# A nanobody against an FeS cluster biogenesis protein

Our target is an FeS cluster biogenesis domain-containing protein from Bacillaceae.

Target sequence: MSVNITFTDAAKEMLTPIVAESGRQLKLKYDTNGCGCLVDGVPALWLVDEADEDDLAVETNFVPVLLERSRLIFFDETMTIDVKPGTTVFQLKSPGQMLNGHMPLVKVGSGDER

Starting nanobody, numbered sequentially rather than by an antibody scheme: QVQLVESGGGLVQAGGSLRLSCAASGSLISAYIVGWYRQAPGKQRELVAAISSRGSTNYADSVKGRFTISRGNAKNTVYLQMNSLSVEDTAVYYCAAIPNLPSVGSVREEDYKYWGQGTQVTVSS

Structure prediction before any mutation:
């Protein structure tokens, strides 16, 4: 399965200073810790120090994004990362649906830093 | 997608120094493994130095102690400082980039997806 991710100009503008200063990487995580979704996860946008063993890098119109190989089936083949107008909150969209309309950037101290 | 443009090449006397720059556009270079390669006339292109997104470095034996690769992420640029140059360093120098990967094993020349057009370095004796 191949995945195509596009960032809007608004999303790039917001993320550029955060990513450029640190060398940290963006990850689109399938987070199973979501409240109220006992059997389903939700997409989350993470900033991580380093890729995990299960991660692969997907090229985009911005920076490469890490996704979990074992969780690719939970994403669509074509997705857009946007910013909710007037906010600092991101949105993950696919053609015809909103995959996550309230997706804040989460800064994660990865256990793989060691 | 990232575009890379090298600069800083030129003519230098043996024993001299040059600093090459690899300026990135279209993406943030901080998200890539970056390598410097060189190709002398009639020879195969060879690795000179590489730097990971976290700053780990790798050098060809022929340049260890003389060349230093570094990042200027605020300027979206990767540098190659070349000291104690000799005629054997004469070549076209290329920067190349590939997305950072979960496996940090050796990255081969054919793995790099994005390449600059090169900058000529000529060392006179």
């Amino acid at each position: 399965m191949s995945v195509n991710i596009t960032f809007t100009d608004a999303a790039k503008e917001m993320l550029t200073p955060i990513v450029a200063e640190s060398g940290r990487q963006l990850k689109l995580k399938y987070d199973t810790n979501g409240c109220g979704c006992l059997v389903d996860g939700v997409p989350a946008l993470w900033l991580v120090d380093e890729a995990d063993e299960d991660d692969l890098a997907v090229e985009t119109n911005f920076v490469p994004v890490l996704l979990e190989r074992s969780r690719l089936i939970f994403f669509d083949e074509t997705m857009t990362i946007d910013v909710k107008p007037g906010t600092t909150v991101f949105q993950l969209k696919s053609p015809g649906q909103m995959l996550n309309g309230h997706m804040p950037l989460v800064k994660v101290g990865s256990g793989d830093e060691r | 997608q990232v575009q890379l443009v090298e600069s800083g090449g030129g003519l230098v006397q043996a024993g001299g120094s040059l600093r090459l720059s690899c300026a990135a556009s279209g993406s943030l270079i901080s998200a890539y493994i970056v390598g410097w390669y060189r190709q002398a006339p009639g020879k195969q292109r060879e690795l000179v130095a590489a730097i990971s997104s976290r700053g780990s470095t790798n050098y060809a034996d022929s340049v260890k102690g003389r060349f230093t690769i570094s990042r200027g992420n605020a300027k979206n640029t990767v540098y190659l400082q070349m000291n104690s140059l000799s005629v054997e360093d004469t070549a076209v120098y290329y920067c190349a980039a590939i997305p950072n990967l979960p496996s940090v094993g050796s990255v081969r020349e054919e793995d790099y997806k994005y390449w600059g057009q090169g900058t000529q370095v000529t060392v006179s004796s």

Every structure and binding outcome here is a prediction, with no measured affinity behind it.

## CDR1 and its neighbouring loops

Let's begin with A31->Y, P99->R and P102->K, using the starting nanobody as our reference. Its A31 rests on target V63, P99 on target P64, and P102 on target A51 and E53. Predicted affinity decreases sharply, and no reliable binding pose emerges. Larger side chains may crowd the interface, or losing the prolines may loosen CDR3, but we cannot separate these effects.

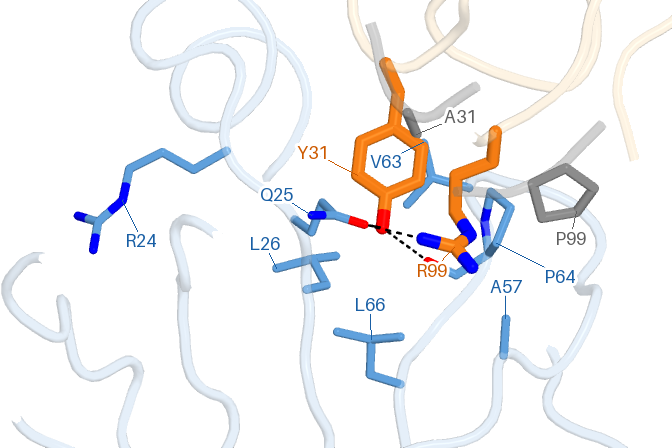
A31->Y and P99->R near target Q25, V63 and P64, with old side chains gray, new ones orange and target residues blue. Each close-up shows one of several predicted models, with close polar atoms joined by dashes; the text follows the consensus of the predictions, so the two can differ.

Now take S30->W. The binder's serine just grazes target V19, A20 and G23. This substitution is predicted to be very harmful, leaving the complex without a convincing arrangement. A light contact need not mean spare room, and tryptophan probably needs more space than this helix allows.

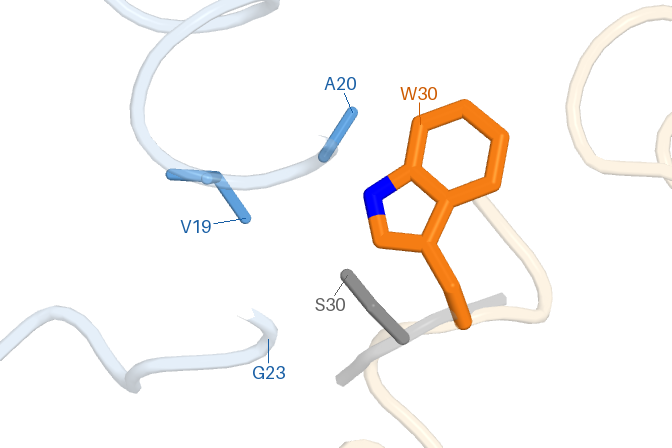
S30->W beside target V19, A20 and G23.

What about S27->F? Here the serine hydrogen-bonds to the backbone of target F62. The design is predicted to bind far more weakly and cannot be placed with confidence. Phenylalanine has no hydroxyl to make that bond, and its ring may crowd the backbone.

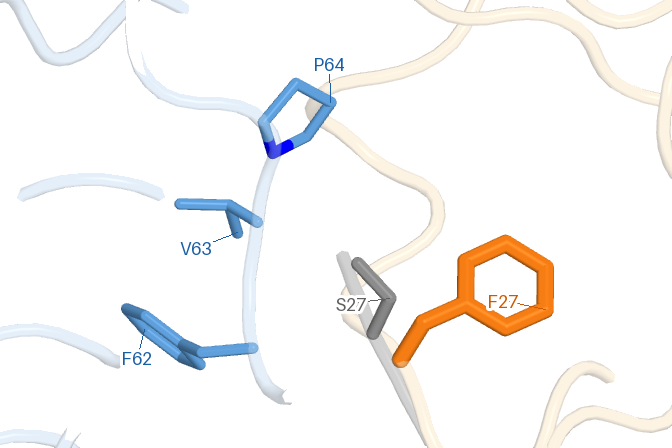
S27->F beside target F62, V63 and P64.

Next we have L28->D, S53->R and N100->Y. Binder L28 nestles among target T16, V19, A20, F62 and V63, while S53 brushes target G23 and Q25, and N100 lies against that same glutamine. The combination is expected to reduce affinity greatly, and it yields no dependable pose. Burying a carboxylate in a hydrophobic pocket is a plausible cause, though the other substitutions may contribute.

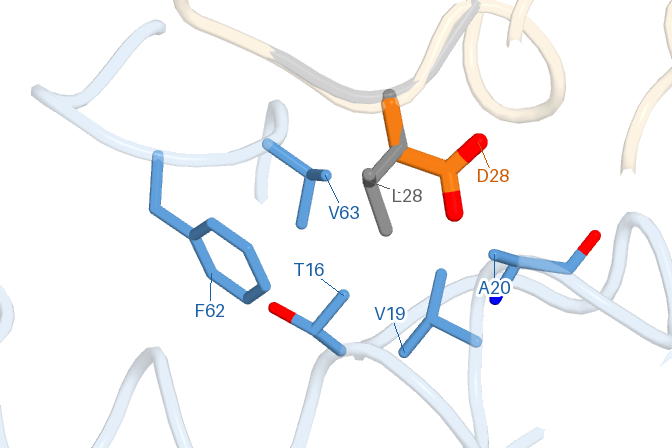
L28->D, overlaid on the earlier design's pose, among target T16, V19, A20, F62 and V63.

Consider S27->R, R54->S and Y114->F. Binder S27 bonds to target F62's backbone, R54 skims target D49 and E113, and Y114 both leans on and hydrogen-bonds to target E59. Predicted affinity decreases steeply, with the binding geometry unresolved. Losing the hydroxyls at binder positions 27 and 114 may be responsible, but neither is isolated here.

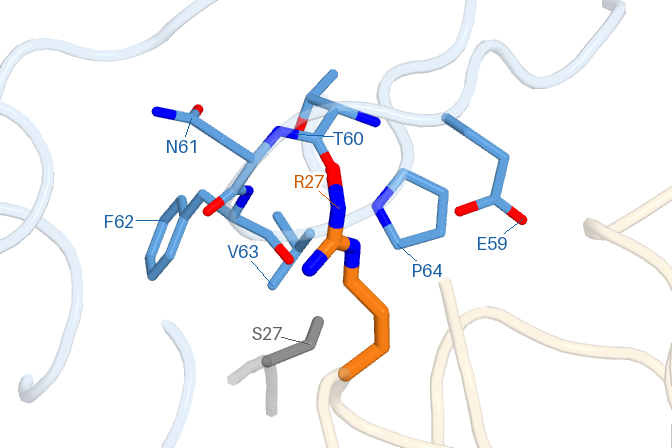
S27->R alongside target residues E59 through P64.

Then comes G26->Q, at a glycine in glancing contact with target N61 and F62. It is predicted to be harmless, with no clear gain, so the reference stays. Glutamine touches the same residues just as lightly, suggesting that it sits at the rim of the interface.

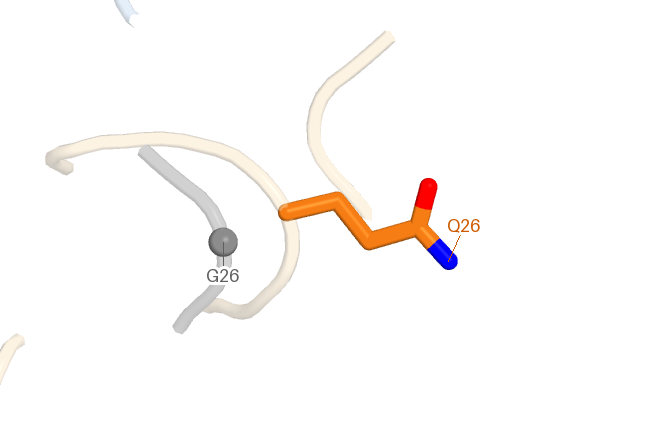
G26->Q, with no target residue near enough to draw.

## CDR3 and CDR2

We turn to I98->A, N100->A and L101->I. Binder I98 has no consistent target contact, N100 lies against target Q25, and L101 against target A57. Together the substitutions are predicted to boost binding, and this design becomes the reference.

Binder A100 keeps the Q25 contact, while A98 and I101 have no steady partner. The new interactions are elsewhere: binder S30 hydrogen-bonds to target V19's backbone, and binder S53 to target Q25 and the backbone of G23. Perhaps a trimmer CDR3 lets the other loops settle closer, although no single substitution can take the credit.

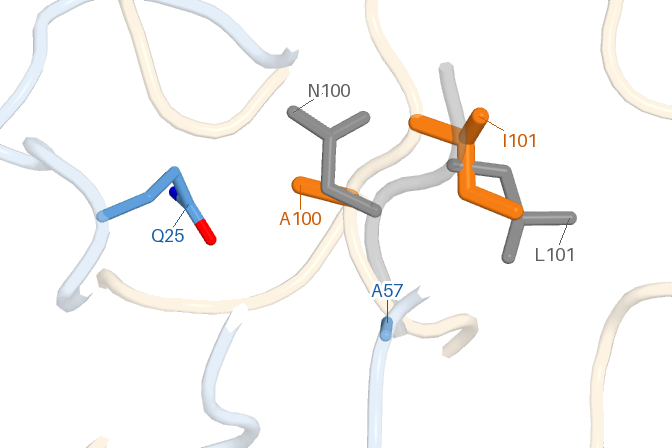
N100->A and L101->I near target Q25 and A57.

On that background, try S56->R, at a CDR2 serine with no persistent target contact. The design is predicted to bind more tightly, and we carry it forward as the reference. Arginine makes no steady contact in this model either, so contacts don't explain the gain. Longer-range attraction to acidic target residues is one possibility.

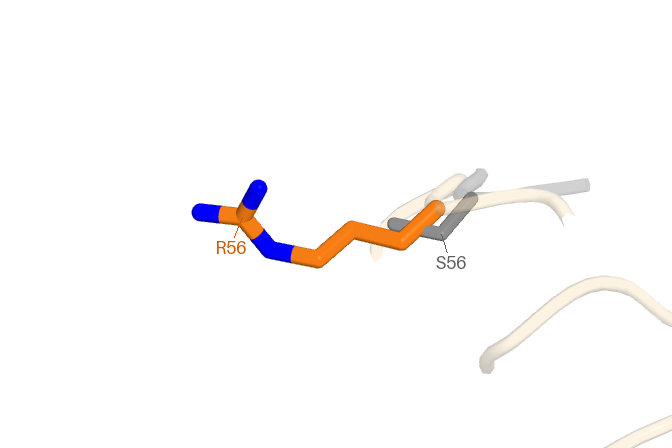
S56->R, with no target residue within drawing range.

## Around target A20 and P64

Back in CDR1, I29->L swaps isomers at a residue with no regular hold on the target. It is predicted to diminish binding. Leucine finds no lasting partner, and the backbone hydrogen bond between binder Q1 and target T60 disappears. Isoleucine's branching may help position the loop and the nearby N-terminus.

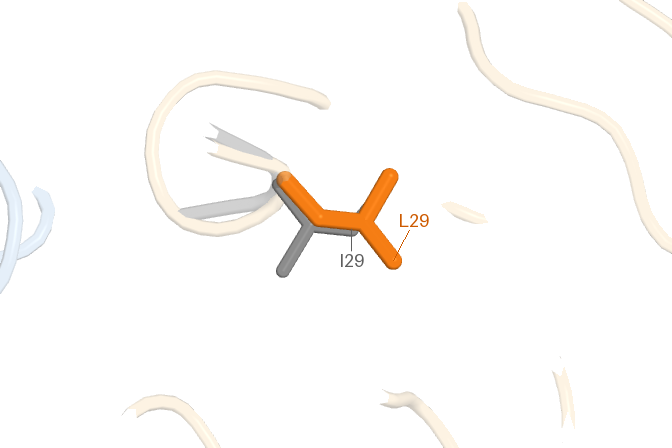
I29->L, with no target residue close enough to show.

Now L28->M changes the leucine seated among target T16, V19, A20, F62 and V63. Predicted affinity decreases greatly. Methionine touches exactly the same residues, so the contacts alone offer no explanation. My inference is that this pocket prefers leucine's branched shape to a flexible chain, even a hydrophobic one.

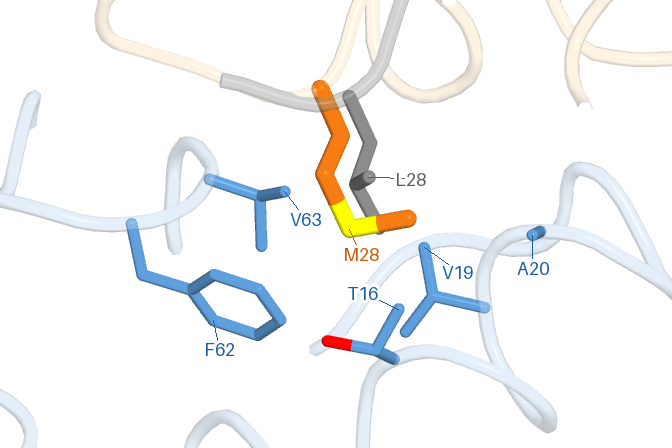
L28->M among target T16, V19, A20, F62 and V63.

With Y32->V, we replace a tyrosine that hydrogen-bonds to target E59 and lies against target P64. This is predicted to be very harmful, and no trustworthy pose results. Valine lacks both the hydroxyl and the ring, so it probably serves neither partner.

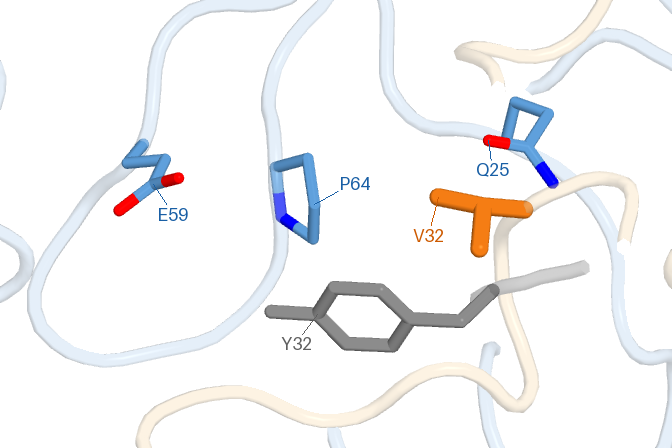
Y32->V near target Q25, E59 and P64.

Here is S30->W on the present reference, where the serine sits against target A20. The design is predicted to bind much more weakly, with its placement uncertain. Seeing this in both backgrounds strengthens the inference that space beside the helix is tight.

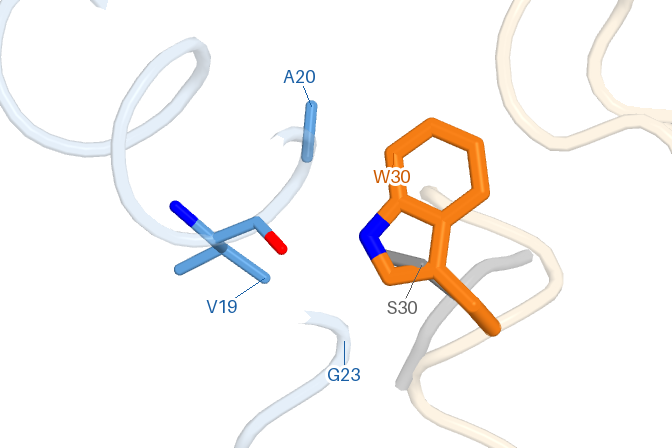
S30->W next to target V19, A20 and G23.

Next, S27->W replaces the serine bonded to target F62's backbone. It is expected to reduce affinity severely, and we get no clear bound structure. As with phenylalanine and arginine here, a large side chain probably cannot stand in for a short hydrogen-bonding one.

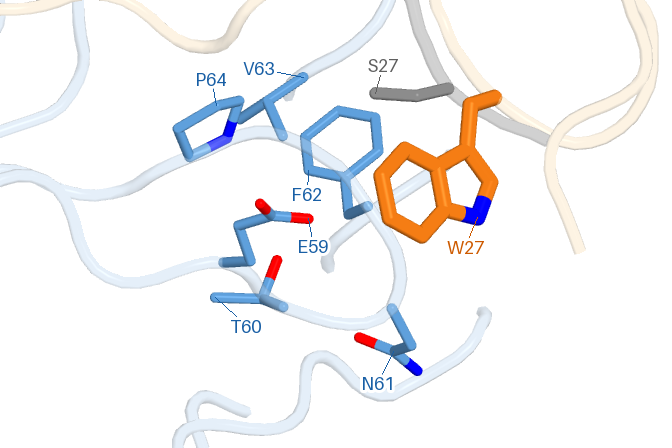
S27->W alongside target residues E59 through P64.

Binder CDR3 also meets this surface, and P99->L changes a proline resting on target P64. Predicted affinity is essentially unchanged, so the reference keeps proline. Leucine reaches target A57 and E59 as well as P64. Perhaps the extra packing only offsets the loss of proline's rigidity.

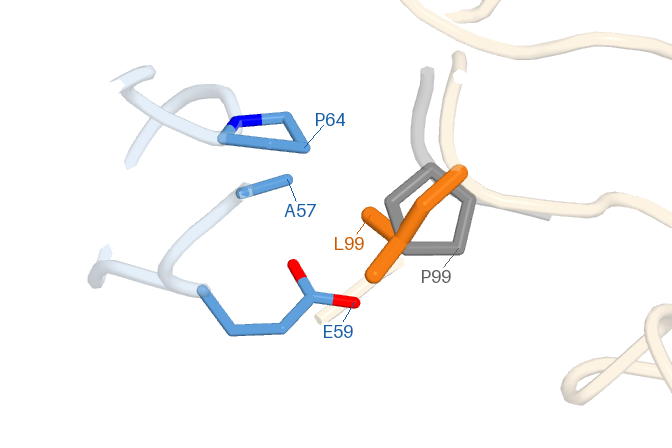
P99->L near target A57, E59 and P64.

Take L28->E, Y32->R and V104->Y together. Binder L28 fills the hydrophobic pocket, Y32 engages target E59 and P64, and V104 has no stable target contact. The set is predicted to diminish binding drastically, giving no credible pose. Charge in the pocket and loss of the tyrosine ring are both suspects, while the effect at binder position 104 remains unknown.

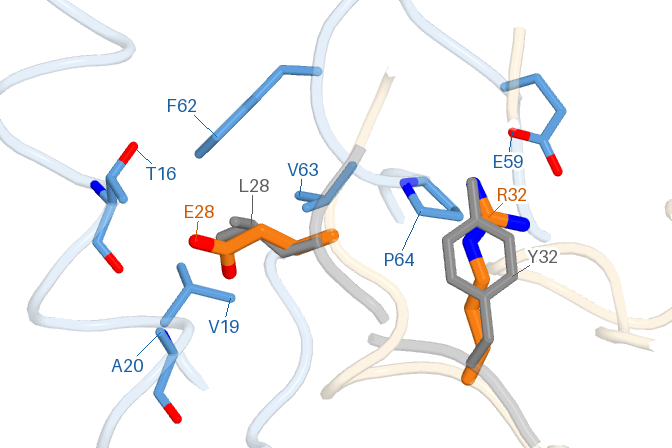
L28->E and Y32->R, overlaid on the earlier design's pose, near target V19, E59, F62 and P64.

Another design combines L28->D, S53->M and Y114->V. Besides the pocket leucine, it replaces a serine bonded to target G23 and Q25 and a tyrosine bonded to target E59. It is predicted to bind far more weakly, and its orientation is unresolved. The chemistry looks mismatched, with charge facing a greasy surface and nonpolar groups facing hydrogen-bond partners, though we cannot apportion the loss.

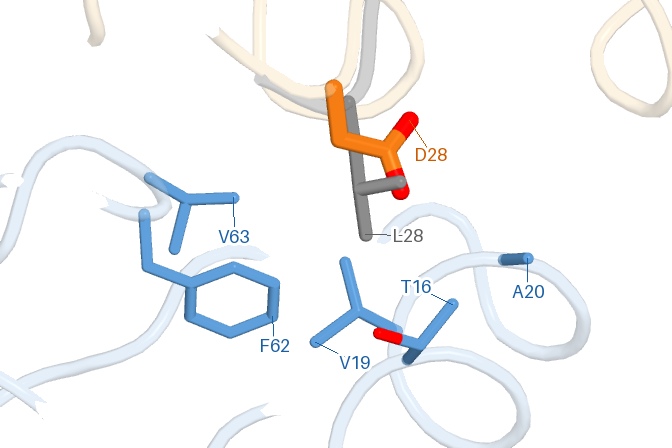
L28->D among target T16, V19, A20, F62 and V63.

## Along the target's acidic stretch

Now consider P102->R, at a proline lying against target E53. This is predicted to be helpful, and the design becomes our reference. Arginine has no consistent partner, but binder I101 gains packing against target L56. Releasing the proline may let the loop adjust, and nearby target D52, E53 and D55 may favor positive charge. Lysine here came with other substitutions, which could have masked a similar benefit.

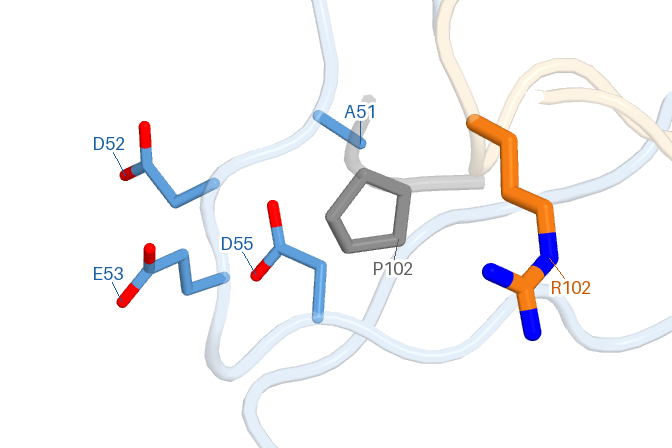
P102->R near target A51, D52, E53 and D55.

Next door, I101->Y changes the isoleucine now touching target L56 and A57. Predicted affinity decreases sharply. Tyrosine retains only A57, and binder A31 loses its backbone hydrogen bond to target Q25. A ring may displace the binder where leucine and isoleucine both fit.

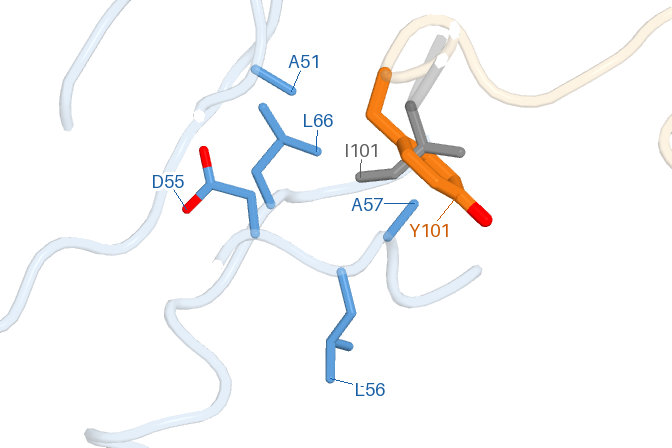
I101->Y near target D55, L56, A57 and L66.

Let's look at A31->V, S53->M and R54->K. Binder A31 touches target V63 and bonds through its backbone to target Q25, while S53 bonds to target G23 and Q25. Binder R54 forms a salt bridge with target D49 and lies against the like-charged target R24. The combination is expected to reduce affinity greatly.

Valine keeps the V63 contact and lysine keeps the salt bridge, but methionine merely rests against target G23 and Q25, and the hydrogen bonds from binder positions 31 and 53 are gone. Also lost are binder A100's contact with target Q25 and a salt bridge that the reference makes from R56 to target E50. A disrupted network around Q25 seems likely, although no substitution is tested alone.

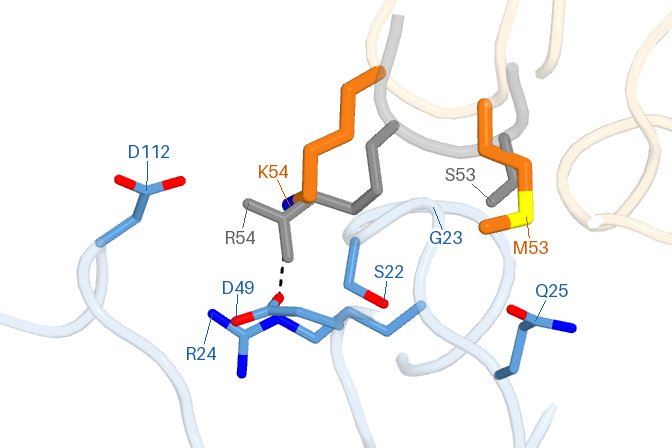
R54->K and S53->M near target G23, R24, Q25 and D49.

## The whole interface

Our best design carries S56->R, I98->A, N100->A, L101->I and P102->R. It is predicted to bind far more tightly than the start, with moderate confidence in the modelled interface.

Its sequence: QVQLVESGGGLVQAGGSLRLSCAASGSLISAYIVGWYRQAPGKQRELVAAISSRGRTNYADSVKGRFTISRGNAKNTVYLQMNSLSVEDTAVYYCAAAPAIRSVGSVREEDYKYWGQGTQVTVSS

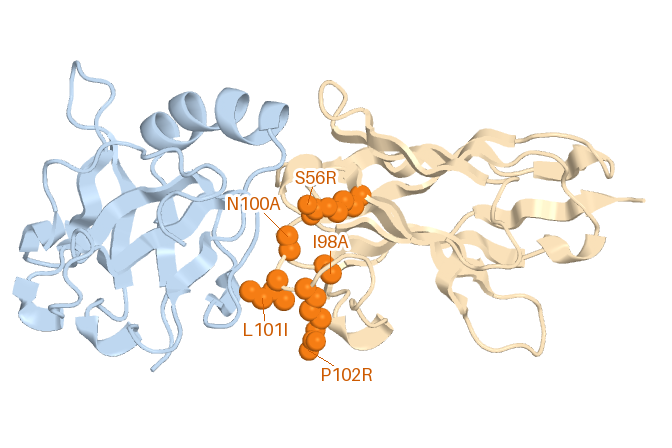
The final complex, with the target pale blue, the binder pale orange and side chains that differ from the start as orange spheres.

So what does this target want? In binder CDR1, the predictions favor leucine at 28 for the hydrophobic pocket, small serines at 27 and 30 for the target backbone, and isoleucine at 29, probably as support. They favor tyrosine at 32 against target E59 and P64, with binder Y114 also bonding to E59.

Around target Q25, they favor the binder's small A31, S53 and A100, though that evidence comes from combined substitutions. Toward the acidic stretch, the favored design has arginines at 54, 56 and 102, with aliphatic I101 against target L56 and A57.

The predictions argue against bulk at binder positions 27, 30 and 101, against methionine or negative charge at 28, and against giving up well-placed hydrogen bonds for nonpolar surface.